A glutamate stands out at this site, projecting from a helix between other acidic side chains and a patch of prolines, leucines and methionine. The target is a HigA family addiction module antidote protein from Gammaproteobacteria, and the binder is a nanobody. Every structure and binding effect here is a computational prediction, with nothing measured.

Target: MTMINPPHPGGLIAEYLEDYGVSLRALARDLDVSPSALSKVATGKTAISPDMALRLEAGLGIAARLWLAMQAAYDLSRARAVLDLSRVVPSPHTHNALTH

Starting nanobody: QVQLVESGGGLVQAGGSLTLSCVASGRTSSLIEFGWFRQAPGKEREFVAAINIYLATTNYADSVKGRFTISRDDAKNTVYLQMNSLKPEETAVYYCAAERYLDGSLESSTYNYWGQGTQVTVSS

Predicted complex (target, then binder):
């Protein structure tokens, strides 16, 4: 299975600001959020919440479900890098446990 | 503003393996999806594999599933295509492509950026 290390989706917001010459304060105003809240998302310090995802959909045209999917992919990648799953017992009912 | 350079093509015997690389340079952080395509002489360009960087998903043409693997090394801005159990009919020029979705819907229209291609020749 190929491991993919997705970047934090907030990086797409940062690229938008640079590409179009839009200030963070201007975008935050247009999304009706504080500049601090938007900055934390854009720099990858906080997750994209459903509330923020809906604002980004309305403002940038990228569906909220895609923002949340990208956030979930990022979170899973980070979790897989640090979690020790060796002691988790696979269910014999939903895994092919008989084949090893 | 974005350049894609393929490498790793060459001559390989049927049943052999080959790894293609695609190095992206320039303004790459807005690229969402990378794809590999191939074109054999006298045929149309066909899809081989794609990787969506933000969704962490992969897609493959049916003809290569289980034999080819697309992957990415984030630190090197490089996308790889591992090709195993190669067949003579897979002789083609292989192209790397990339696309950006940020400015609109996530509808895929056409890939925005293309590499020059790398020749893969599989001898029988």
């Amino acid at each position: 299975m190929t491991m993919i290390n997705p970047p934090h989706p907030g990086g797409l917001i940062a690229e938008y600001l640079e590409d179009y010459g839009v200030s963070l304060r201007a975008l935050a105003r247009d999304l009706d959020v504080s500049p601090s809240a938007l900055s934390k998302v854009a720099t990858g310090k906080t997750a994209i919440s459903p509330d923020m995802a809906l604002r980004l959909e309305a403002g940038l045209g990228i569906a909220a479900r895609l923002w949340l999917a990208m956030q979930a992919a990022y979170d899973l990648s980070r979790a897989r890098a640090v979690l020790d799953l060796s002691r988790v017992v696979p269910s014999p009912h939903t895994h092919n446990a008989l084949t090893h | 503003q974005v350049q894609l350079v393929e490498s790793g093509g060459g001559l390989v015997q049927a049943g052999g393996s080959l790894t293609l690389s695609c190095v992206a340079s320039g303004r790459t952080s807005s690229l969402i999806e990378f794809g590999w395509f191939r074109q054999a002489p006298g045929k149309e360009r066909e899809f081989v594999a794609a990787i969506n960087i933000y969704l962490a998903t992969t897609n493959y043409a049916d003809s290569v599933k289980g034999r080819f693997t697309i992957s990415r090394d984030d630190a090197k801005n490089t996308v790889y295509l591992q090709m195993n159990s190669l067949k003579p009919e897979e002789t083609a020029v292989y192209y790397c492509a990339a696309e950006r979705y940020l400015d609109g819907s996530l509808e895929s229209s056409t890939y925005n950026y293309w590499g020059q291609g790398t020749q893969v020749t599989v001898s029988s």

Numbering runs sequentially along each chain, without an antibody scheme. That glutamate is the target's E15. All substitutions are in the nanobody, and each design builds on the best one so far, the parent.

S29Y+L55F+D103Y has a looser predicted hold on the target than the parent. In the parent, S29 in CDR1 hydrogen bonds to target E15, L55 in CDR2 rests on target A69 and M70, and D103 in CDR3 grazes target Y20. The design has no reliable pose, so crowding by the new rings is only a guess.

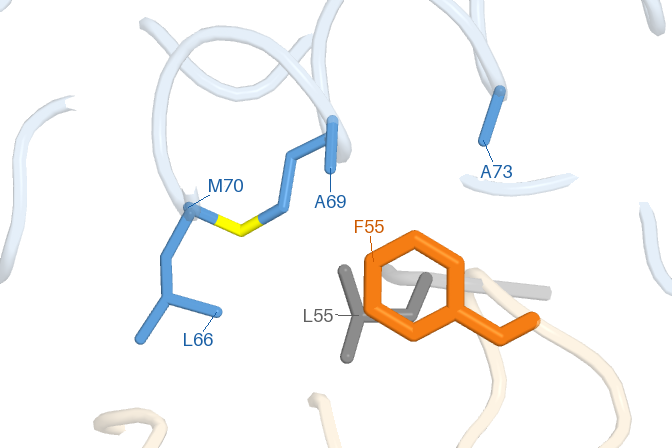
L55F near target L66, A69, M70 and A73, with the old side chain gray, the new one orange and target residues blue. In every panel, a dashed line is a polar contact in that particular model; a bond that most other predictions lack is treated as absent in the text.

S30N+I53D likely disfavors complex formation. The parent's S30 lies against target E15 and its I53 against target P7. No dependable pose emerges, though a carboxylate would be a poor partner for a nonpolar proline ring.

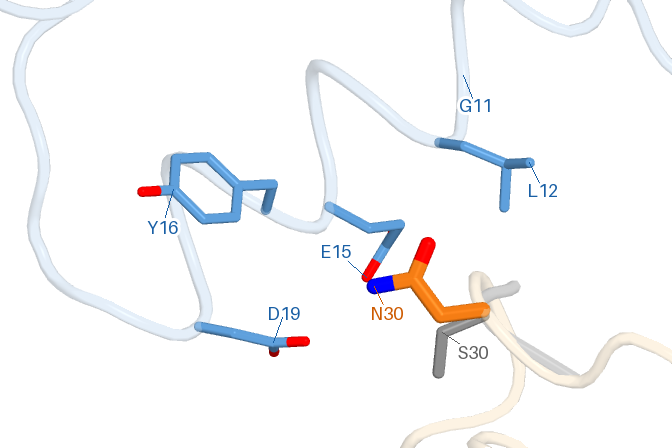
S30N overlaid on the parent's pose, near target L12, E15 and Y16.

R27M+I53V is predicted to underperform the parent in binding. Methionine cannot make R27's salt bridges to target E15, E18 and D19, and valine offers target P7 less surface than isoleucine. With the pose uncertain, either could be responsible.

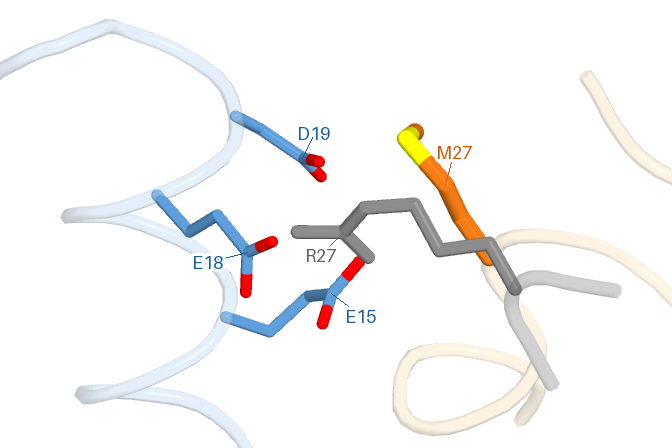
R27M beside target E15, E18 and D19.

S29R+Y101L has a firmer modelled hold and becomes the parent. Where serine offered a hydrogen bond, R29 forms salt bridges with target E15 and E18, adds a backbone hydrogen bond to E15 and packs against target G11. In CDR3, Y101 had no steady contact, while L101 reaches target I62 and L66. Binder S30 and R100 also gain polar contacts with E15, although binder L106 leaves I62. Both substitutions suit their surroundings, so the credit stays undivided.

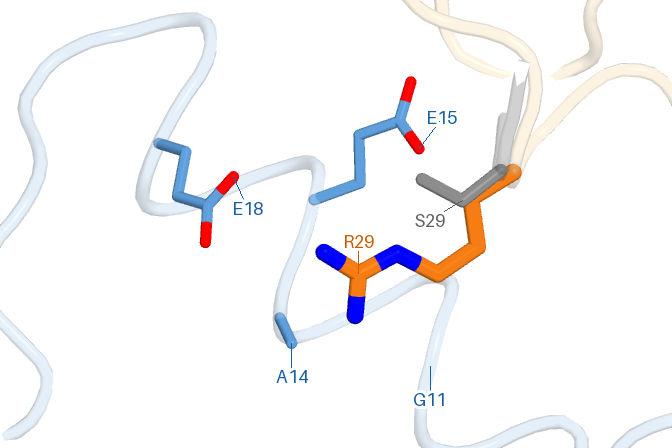
S29R with target G11, A14, E15 and E18.

T28L+R29Q likely disfavors complex formation strongly. T28 only brushed target E15, whereas R29 paired with both E15 and E18. There is no trustworthy pose, but the lost positive charge is a plausible contributor.

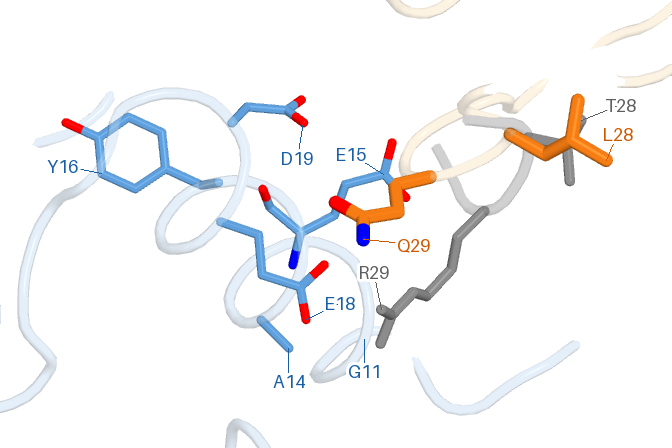
T28L+R29Q overlaid on the parent's pose, near target E15, E18 and D19.

R27Q+L55Y+L102P falls far short of the parent in predicted binding, with no reliable pose. R27 had paired with target D19, and L55 had covered target L66, A69 and M70. L102 had packed on target L12 and I62, with a backbone hydrogen bond to target Y20. Proline lacks a backbone NH and restricts the loop, but any of these substitutions could hurt.

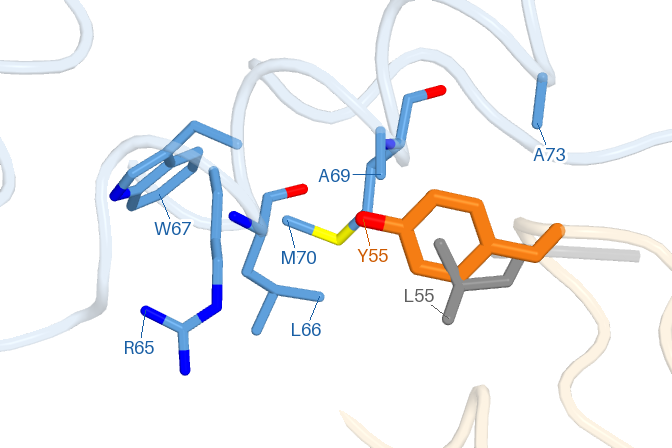
L55Y overlaid on the parent's pose, near target L66, A69 and M70.

T58I+S108G holds the target more firmly in the model and is carried forward. T58 in CDR2 hardly reached target I4, while I58 packs against it, a natural match of aliphatic side chains. Position 108 makes no steady contact either way, though glycine could act through the shape of CDR3.

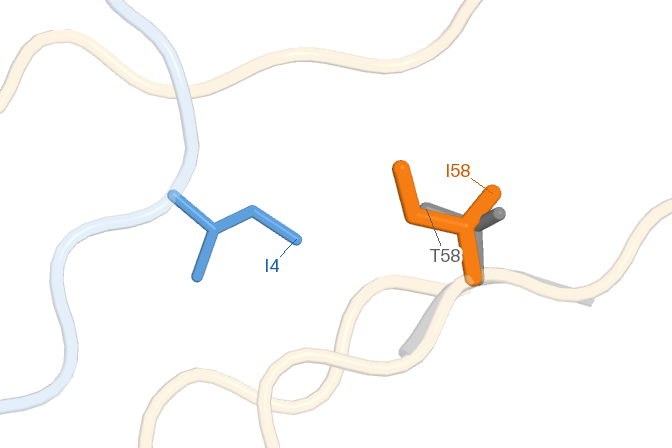
T58I next to target I4.

S30G+S105G+L106F likely favors complex formation, giving the next parent. G30 gives up serine's hydrogen bonds to target E15. In CDR3, two positions without steady contacts now reach the target, G105 skimming I62 and F106 resting on G61. Binder R100 packs onto E15, while R29 loses its backbone bond there and binder D103 ends up near the like-charged target D19. These mixed changes don't clearly explain the gain.

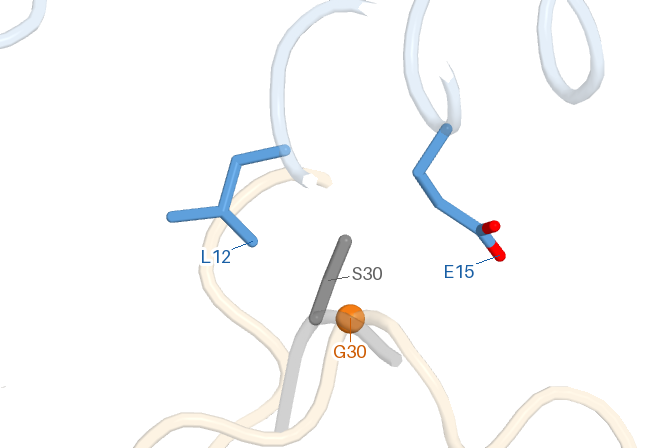
S30G beside target L12 and E15.

N52M+G105V is expected to bind less well than the parent. N52 and G105 lightly touched target I4 and I62, respectively, and neither replacement makes steady contact. Binder L102 loses its backbone bond to target Y20, perhaps because valine reshapes CDR3. Binder R27 gains a salt bridge to target E15, evidently without compensating.

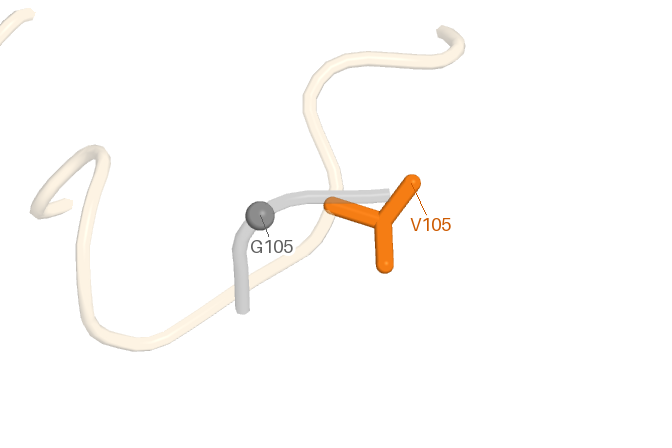
G105V, with the parent laid onto the new pose and no target residue close enough to draw.

R27M+R100Y has a looser computed grip. M27 still touches target D19 but cannot form a salt bridge, and Y100 trades arginine's salt bridges to target E15 and D19 for hydrogen bonds. The pose survives, which suggests that neutral contacts are a weaker match for these carboxylates, although neither arginine is tested alone.

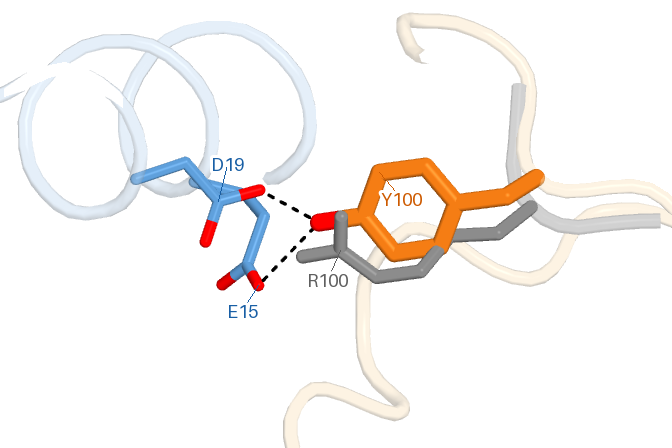
R100Y with target E15 and D19.

F34V+I53W+E107G likely favors complex formation and takes over as parent. W53 packs on target P7 as isoleucine did, and a broad indole is a classic partner for proline. Positions 34 and 107 make no steady contact before or after, though dropping a glutamate could help near an acidic site. Binder A56 loses target P6, and the contacts alone don't settle the cause.

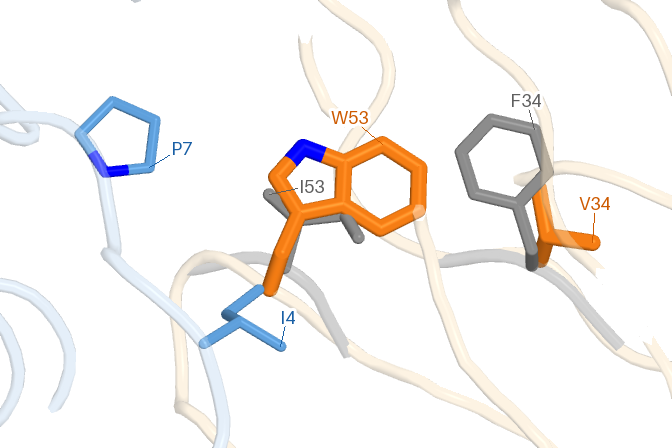
F34V+I53W, with target I4 and P7.

Y54F+F106R outperforms the parent in predicted binding and replaces it. F54 keeps tyrosine's contacts with target P7, P9, L12 and M70, and R106 lies on target I62, where F106 had come to sit. Shedding a hydroxyl in a nonpolar patch or adding positive charge might help, but no new contact accounts for the gain.

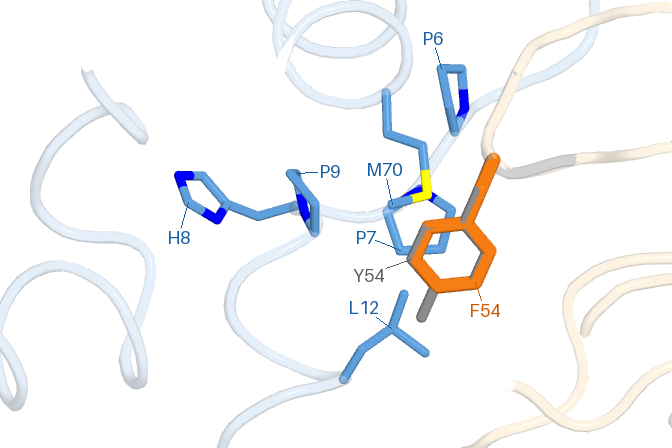
Y54F among target P7, P9, L12 and M70.

I51Y+F54D has a far looser predicted hold, and its pose is unreliable. I51 had packed on target I4. Aspartate would put a charge where the F54 ring fills the hydrophobic patch around target P9, L12 and M70, which seems costly, though the bulkier Y51 may contribute.

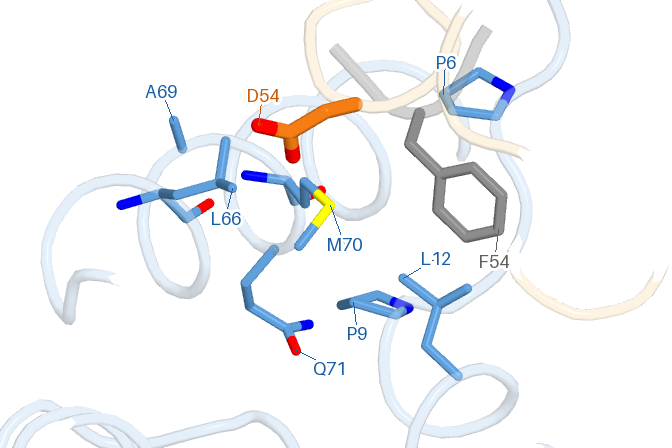
F54D overlaid on the parent's pose, near target P9, L12 and M70.

R29E+I32V likely disfavors complex formation by a wide margin. Glutamate replaces R29's salt bridge partner for target E15 with a like charge, and valine shortens a CDR1 side chain that packed on target L12. Repulsion is a reasonable inference, with no dependable pose to confirm it.

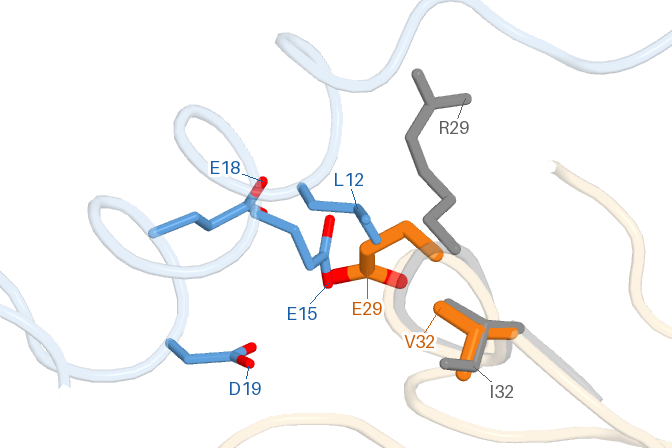
R29E+I32V overlaid on the parent's pose, near target L12, E15, E18 and D19.

W53L+G107M greatly underperforms the parent in modelled binding. Tryptophan sat against target P7, while leucine only skims target I4, P6 and P7. Binder position 107 swaps a faint touch on target L66 for one on I62. Lost proline packing may explain the drop, but so may a less flexible CDR3.

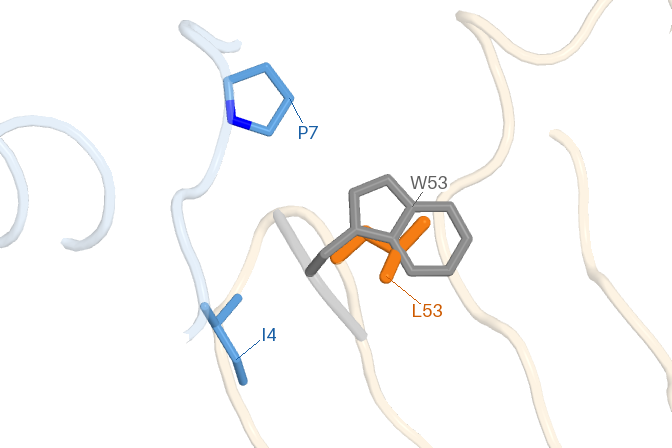
W53L with target I4 and P7.

I32V+F54Y has a predicted hold neither firmer nor looser than the parent's, so the parent stays. V32 still packs on target L12, and Y54 covers target P7, P9, L12 and M70 as phenylalanine did. This tolerance points to R29E as the main problem in the earlier pairing with I32V, and hints that the hydroxyl at 54 matters little.

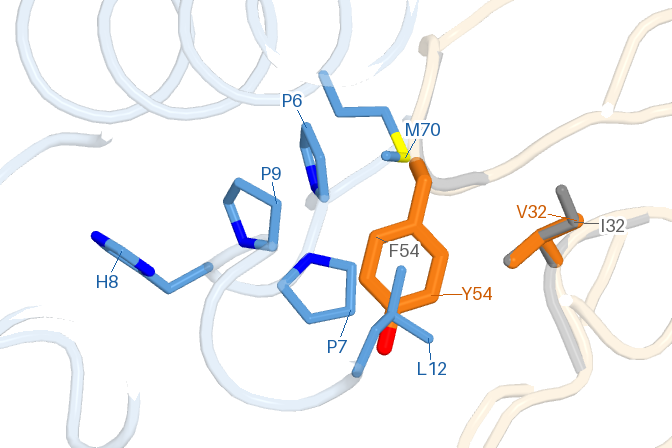
I32V+F54Y near target P7, P9, L12 and M70.

The best design overall is the one produced by Y54F+F106R, with a confident modelled interface and far better predicted binding than the start. Relative to the start, it carries S29R+S30G+F34V+I53W+Y54F+T58I+Y101L+S105G+L106R+E107G+S108G.

Final nanobody: QVQLVESGGGLVQAGGSLTLSCVASGRTRGLIEVGWFRQAPGKEREFVAAINWFLATINYADSVKGRFTISRDDAKNTVYLQMNSLKPEETAVYYCAAERLLDGGRGGSTYNYWGQGTQVTVSS

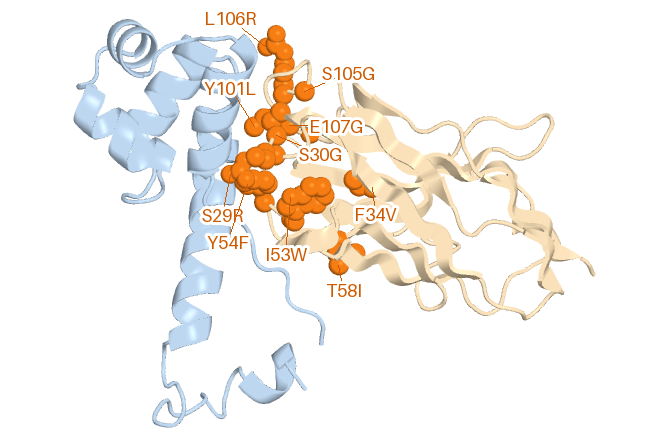
The final complex, with the target pale blue, the nanobody pale orange and side chains that differ from the start as orange spheres.

Against this target, the predictions favor positive charge facing E15 and D19, supplied by binder R27, R29 and R100. Beside that, they favor a hydrophobic CDR2: tryptophan at 53 on target P7, phenylalanine or tyrosine at 54 across target P7, P9, L12 and M70, leucine at 55 on target L66, A69 and M70, and isoleucines at 51 and 58 around target I4. Binder position 32 accepts isoleucine or valine against target L12. In CDR3, L101, L102 and R106 gather on target I62, with L102 also reaching target Y16 and L60 and making a backbone hydrogen bond to Y20.

Since every design changes several residues at once, the warnings are inferences. The predictions argue against neutralizing or reversing the charges at binder positions 27, 29 and 100, putting aspartate at 53 or 54, shrinking 53, placing a ring at 55, introducing proline at 102, or filling in the glycines at 105 and 107.